# Changing a minibinder against an L7ae-like ribosomal protein

The target, 50S ribosomal protein L7ae-like protein from Bacillota: MKEMVTMHRLQEGSKIVGTKQTLRALERNQVEVLFVAEDANKRLLAKLTEMAEANHIAIVYVKTMEELGKACNVKVKAATAALIVNNSFSGGEKNANY

The starting binder, 66 residues long: SELARAMRILERAFRYKSPAEFINAASEFSRKQIRRVISVYKKQGRKPDLVEALEDFLDDFMPENQ

In silico complex, binder last:
Amino acid sequence: MKEMVTMHRLQEGSKIVGTKQTLRALERNQVEVLFVAEDANKRLLAKLTEMAEANHIAIVYVKTMEELGKACNVKVKAATAALIVNNSFSGGEKNANY
Amino acid sequence: SELARAMRILERAFRYKSPAEFINAASEFSRKQIRRVISVYKKQGRKPDLVEALEDFLDDFMPENQ
């Protein structure tokens, strides 16, 4: 249930697609949910998943890079993607981003 | 020219389109074409954010010899 609703947000929501973009977003504390493809390079996934766990970010596993790319509406296979925290900047700095 | 066209498309996609739309726009070009675009902007010292995005795209979606 939660995974199905969260996957749907990849199609229309604020997102980052691609491992390097996702890593930067994690470093900037901009990630709400991390998506990783199970058939991607495990060494690369370990780095991203360790960062997500350290920052208490939810991780959704997708079976293949093809499925993740399709969920993101891109024409390429994707090893990782992320939903970006989209807080309206109505005021405040760091607290508005969380 | 083909290079100028690629530059216009990639600049507009980066500025006005979603991340997915940018990826799809970039995927229409070859690695060689994208490297040429990157080289031009680097020599001019322009568009550092676009250069970063294109380098990331190549690494993530068009890795050399993979």
């Amino acid at each position: 249930m939660k995974e199905m609703v969260t996957m749907h947000r990849l199609q229309e929501g604020s997102k980052i697609v691609g491992t390097k973009q996702t890593l930067r977003a994690l470093e900037r504390n901009q990630v709400e949910v991390l998506f990783v493809a199970e058939d991607a390079n495990k060494r690369l996934l370990a780095k991203l998943t360790e960062m997500a766990e350290a920052n208490h970010i939810a991780i959704v596993y997708v079976k293949t890079m093809e499925e993740l790319g399709k969920a993101c509406n891109v024409k390429v296979k994707a090893a990782t993607a992320a939903l970006i925290v989209n807080n309206s900047f109505s005021g405040g700095e760091k607290n508005a981003n969380y | 020219s083909e290079l100028a066209r690629a530059m216009r498309i990639l600049e507009r996609a980066f500025r006005y389109k979603s991340p997915a739309e940018f990826i799809n726009a970039a995927s229409e070009f070859s690695r060689k074409q994208i490297r040429r675009v990157i080289s031009v902007y680097k020599k001019q010292g322009r568009k550092p954010d676009l250069v970063e995005a294109l380098e990331d795209f190549l690494d993530d979606f068009m890795p050399e010899n993979q």

The binder's helix 2 meets the target's strand residue V17 and loop residues N73 to K75. Its helix 4 lies across the target's G18 to R24 and reaches V76 to A78. Every structure and outcome here is a computed prediction, and none is an assay measurement. Changes always name binder residues.

## Trial 1: S27E and F61Y

Is predicted binding lost with S27E and F61Y?

Result: Yes, it declines, and both changes are dropped. In helix 2, S27 only grazes the target's K75 and V76, while F61 in helix 4 packs against its V17, G18 and V76 to A78. The variant has no reliable modelled placement, so contacts cannot explain the decline.

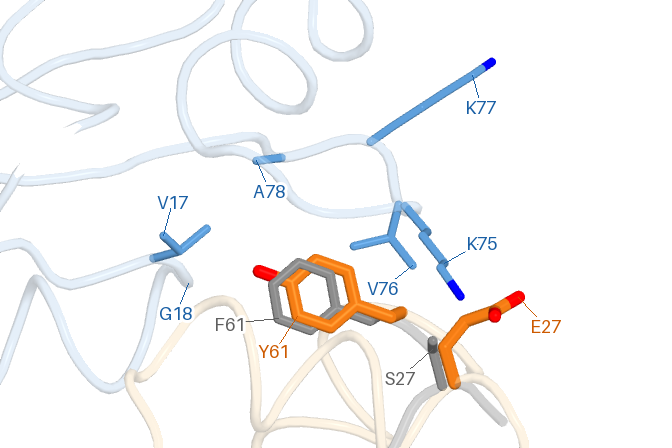
S27E and F61Y near the target's V17, G18, K75 and V76, with old side chains gray, new ones orange and target residues blue. These views use one predicted model apiece and draw its polar contacts as dashes; some don't hold up in repeat predictions, and the text doesn't count them.

## Trial 2: P19Q, K47R and D56L

Could P19Q, K47R and D56L cost the binder some predicted grip?

Result: No, the modelled grip tightens, and this becomes the working design. P19 in helix 2 only brushes the target's K15. Glutamine packs against the target's I16 and V17 and hydrogen-bonds to its V17 backbone and Q21. L56 in helix 4 gives up a salt bridge to the target's R24 but packs along K20, Q21 and R24. Loop position 47 makes no lasting contact either way. The gain belongs to the set.

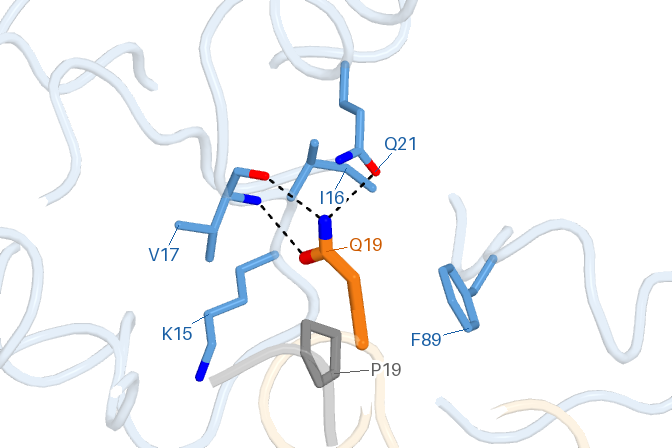
P19Q beside the target's I16, V17 and Q21.

## Trial 3: E11R

How does E11R change predicted affinity?

Result: It probably leaves it about the same, and E11 stays. Neither side chain at this helix 1 position keeps contact with the target, which may be why reversing the charge matters little.

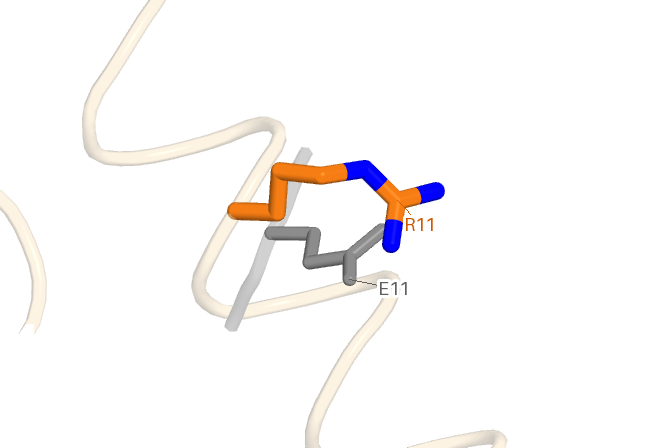
E11R, with no target residue close enough to draw.

## Trial 4: Q19S, N24S and L56D

Do Q19S, N24S and L56D raise, lower or preserve predicted binding?

Result: They lower it sharply in the model and are discarded. S19 keeps the bond to the target's V17 backbone but no longer reaches Q21. In helix 2, S24 loses asparagine's bonds to the target's N73 and K75 backbone. D56 restores the salt bridge to the target's R24, evidently too little compensation.

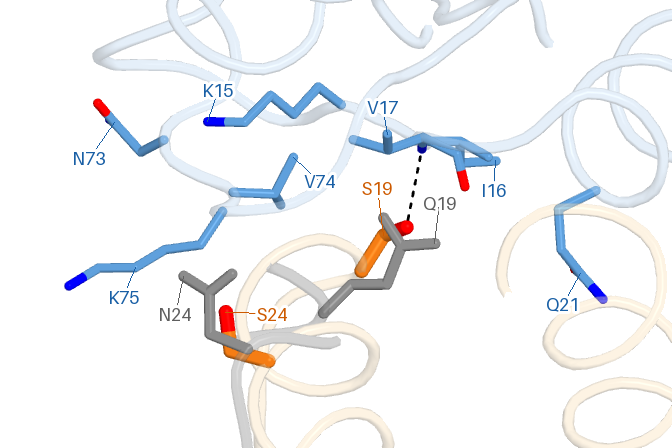
Q19S and N24S near the target's V17, Q21, N73 and K75.

## Trial 5: F14N, F22Y and F61H

Would F14N, F22Y and F61H compromise the predicted hold?

Result: Yes, severely in the model, so none is kept. The smaller, more polar H61 retains the target's V76 but loses V17 and G18. Positions 14 (helix 1) and 22 (helix 2) have little target contact here, though changing them could disturb the binder's fold.

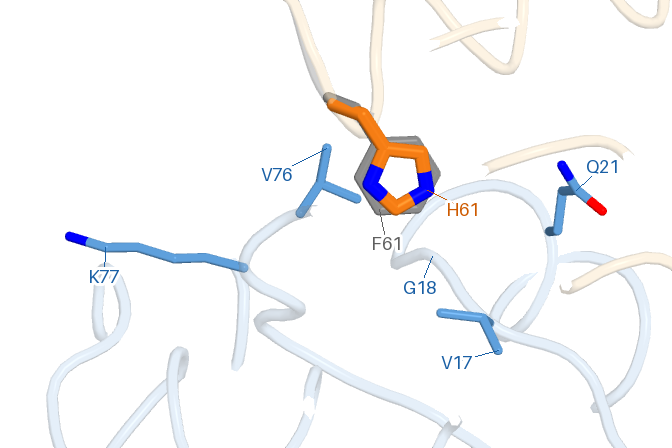
F61H near the target's V17, G18 and V76.

## Trial 6: S18D, I23M and F57W

Is predicted binding lost with S18D, I23M and F57W?

Result: Yes, it falls steeply, and the working design stands. Loop position 18 remains peripheral. M23 in helix 2 meets the target's V17 and V74 just as isoleucine does, and W57 in helix 4 adds packing against its V76. These contacts do not explain the fall.

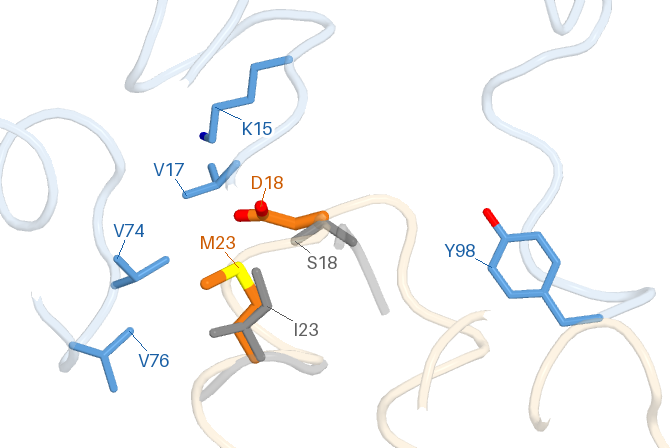
S18D and I23M near the target's K15, V17 and V74.

## Trial 7: Q19P and E21D

Could Q19P and E21D loosen the predicted grip?

Result: Yes, the modelled grip loosens greatly, and both are dropped. Proline, unable to donate hydrogen bonds, loses the target's I16, V17 and Q21 and rests against Y98 instead. Position 21 in helix 2 stays clear of the target, so proline is the likelier cause.

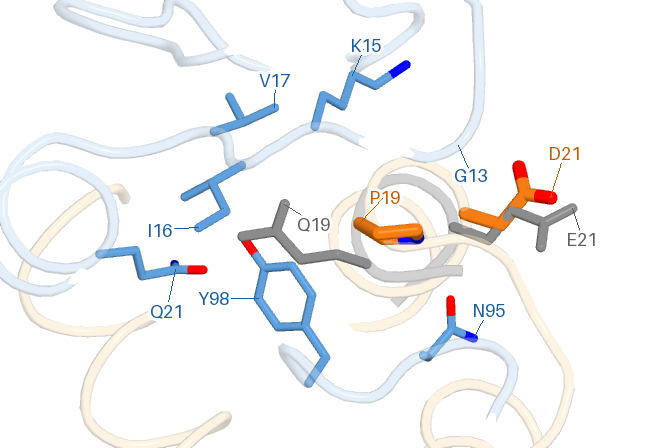
Q19P and E21D with the target's I16, V17, Q21 and Y98.

## Trial 8: N24D

How does N24D change predicted affinity?

Result: It probably lowers it, so N24 stays. Aspartate keeps the packing against the target's V74 and K75 and the bond to the K75 backbone, but loses the N73 bond. A backbone carbonyl needs a donor, which asparagine's amide offers and a carboxylate does not.

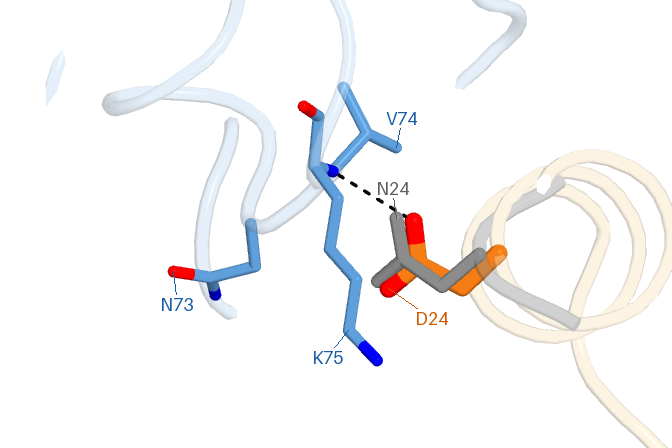
N24D beside the target's N73, V74 and K75.

## Trial 9: Q19D, D49A and L56M

Do Q19D, D49A and L56M raise, lower or preserve predicted binding?

Result: They lower it greatly in the model and are set aside. D19 exchanges glutamine's contacts for a salt bridge to the target's K94, apparently a poor trade. M56 loses the target's K20, while A49 in helix 4 merely skims its N97.

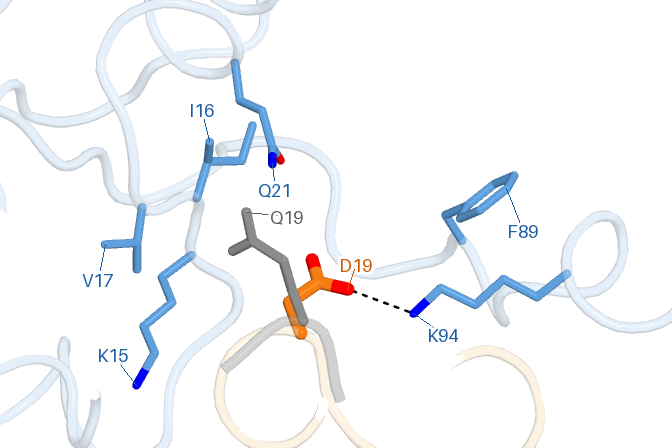
Q19D with the target's V17, Q21 and K94.

## Trial 10: Q19W

Would Q19W compromise the predicted hold?

Result: Yes, the modelled hold weakens drastically, and Q19 stays. Tryptophan still bonds to the target's V17 backbone, but loses I16 and only packs against Q21. The binder's D60 also loses its bond to the target's Q21 backbone, suggesting that the bulky ring unsettles neighbouring contacts.

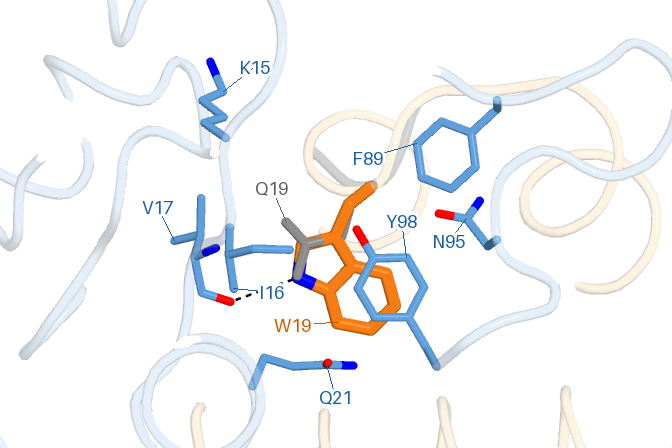
Q19W near the target's I16, V17 and Q21.

## Trial 11: D49K and D59T

Is predicted binding lost with D49K and D59T?

Result: No, it improves, and both join the working design. K49 lightly touches the target's E93 and Y98, where D49 has no lasting contact. T59 in helix 4 still packs against the target's K20, without the salt bridge. The binder's R15 and R47 now engage the target's Y98, which may contribute, though neither change is tested alone.

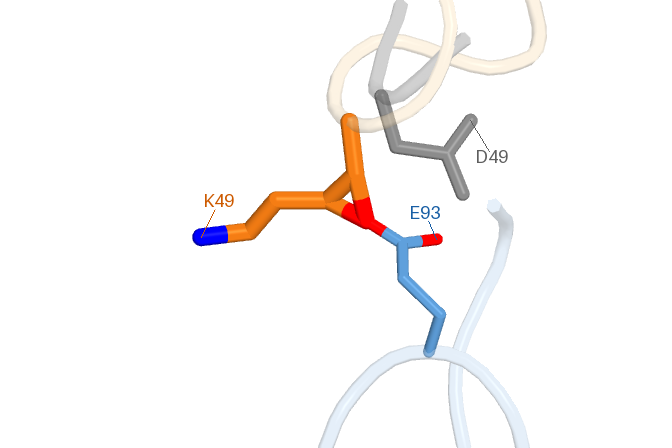
D49K near the target's E93.

## Trial 12: Q19N

Could Q19N cost the binder some predicted grip?

Result: Yes, a great deal in the model, so glutamine remains. Asparagine keeps the bonds to the target's V17 and Q21 but loses the packing against I16 and V17. The binder's D60 also loses a bond to Q21. With the amide preserved, glutamine's extra methylene seems to matter.

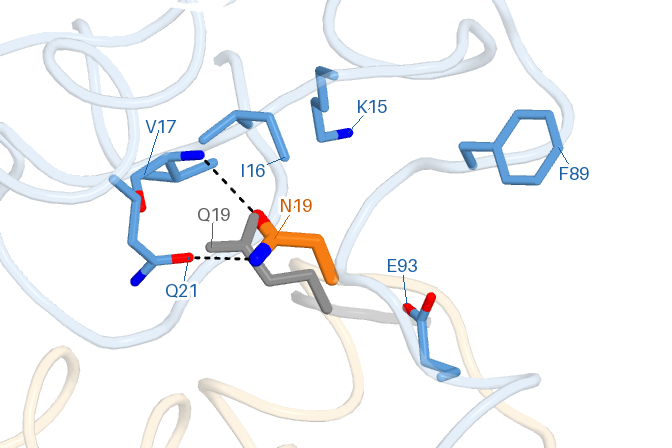
Q19N beside the target's I16, V17 and Q21.

## Trial 13: N24S and R47Y

How do N24S and R47Y change predicted affinity?

Result: They probably lower it sharply, and neither is kept. The short S24 holds the target's K75 but loses N73 and V74. Y47 packs against the target's Y98 as arginine does, so the contacts point toward position 24 without isolating it.

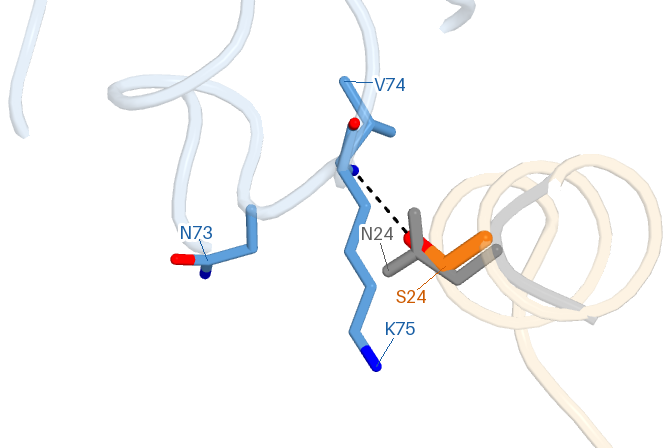
N24S beside the target's N73, V74 and K75.

## Trial 14: Q19I and L56D

Do Q19I and L56D raise, lower or preserve predicted binding?

Result: They lower it in the model and are dropped. The nonpolar I19 packs against the target's K15 and loses glutamine's hydrogen bonds. D56 regains the salt bridge to the target's R24, but the binder's D60 loses its bonds to the target's Q21.

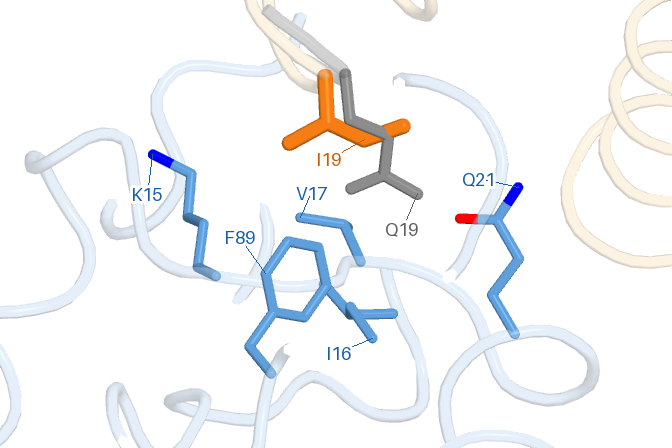
Q19I near the target's K15, V17 and Q21.

## Trial 15: I23T

Would I23T compromise the predicted hold?

Result: Unlikely; the modelled hold tightens, and T23 enters the working design. Threonine keeps the target's V74 but loses V17, and the binder's R15 loses its bond to the target's Y98. A smaller side chain may let the helix settle better, but the contacts do not explain the gain.

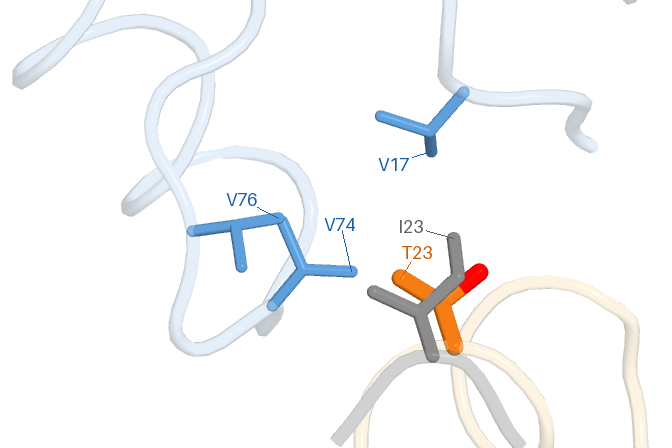
I23T beside the target's V17, V74 and V76.

## Trial 16: F61Y

Is predicted binding lost with F61Y alone?

Result: Yes, it drops steeply, and F61 stays. Tyrosine keeps the packing and adds bonds to the target's V17 and G18 backbone, yet the binder's D60 loses its bond to the target's Q21 backbone. Accommodating a polar group here may cost more than the new bonds return.

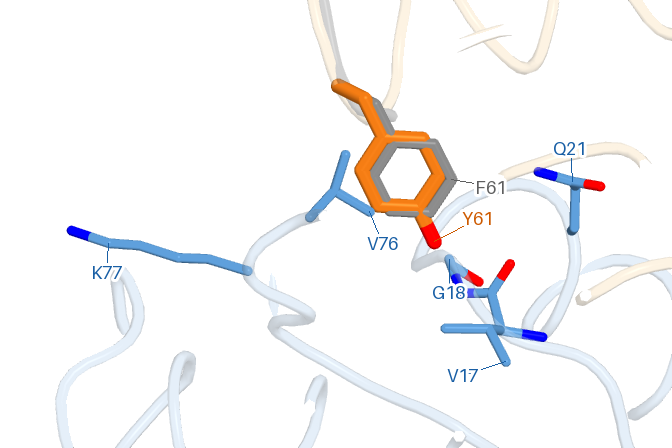
F61Y beside the target's V17, G18 and V76.

## The final design

The best design overall comes from trial 15 and carries P19Q, I23T, K47R, D49K, D56L and D59T. It is predicted to bind far better than the start, with a confidently modelled interface.

Its sequence: SELARAMRILERAFRYKSQAEFTNAASEFSRKQIRRVISVYKKQGRRPKLVEALELFLTDFMPENQ

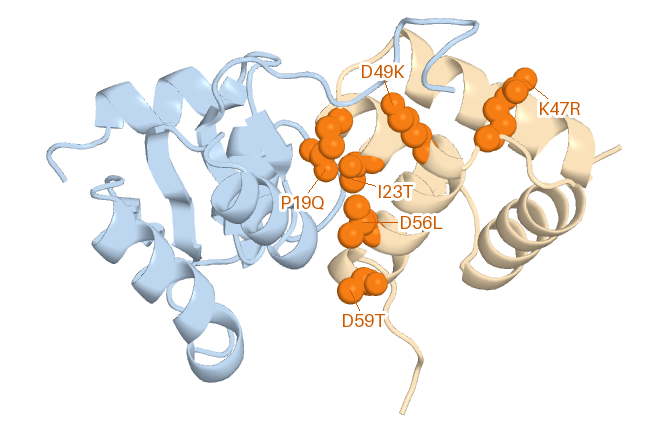
The final complex, with the target pale blue, the binder pale orange and side chains that differ from the start as orange spheres.

## What this target wants

The predictions favor side chains that both fit closely and bond to the target's exposed backbone. Binder position 19 calls for glutamine, reaching the target's I16, V17 and Q21, and position 24 for asparagine, bridging its N73 and K75 backbone. Position 61 favors a nonpolar phenylalanine against the target's V17, G18 and V76, and position 23 a compact threonine against V74.

The binder's D60, never varied, bonds to the target's T19 to Q21 backbone, and several weaker predicted binders lose its Q21 contact. L56, K49, T59 and R47 are supported only in combination. In the final model, the binder's F14, F22 and A53 also pack against the target's F89, and its F14, R15 and R47 against Y98.

The predictions argue against shorter, bulkier or nonpolar replacements at 19, aspartate or serine at 24, and polar rings at 61. They also caution against judging by bonds alone, since both improvements made by combined changes give up a salt bridge.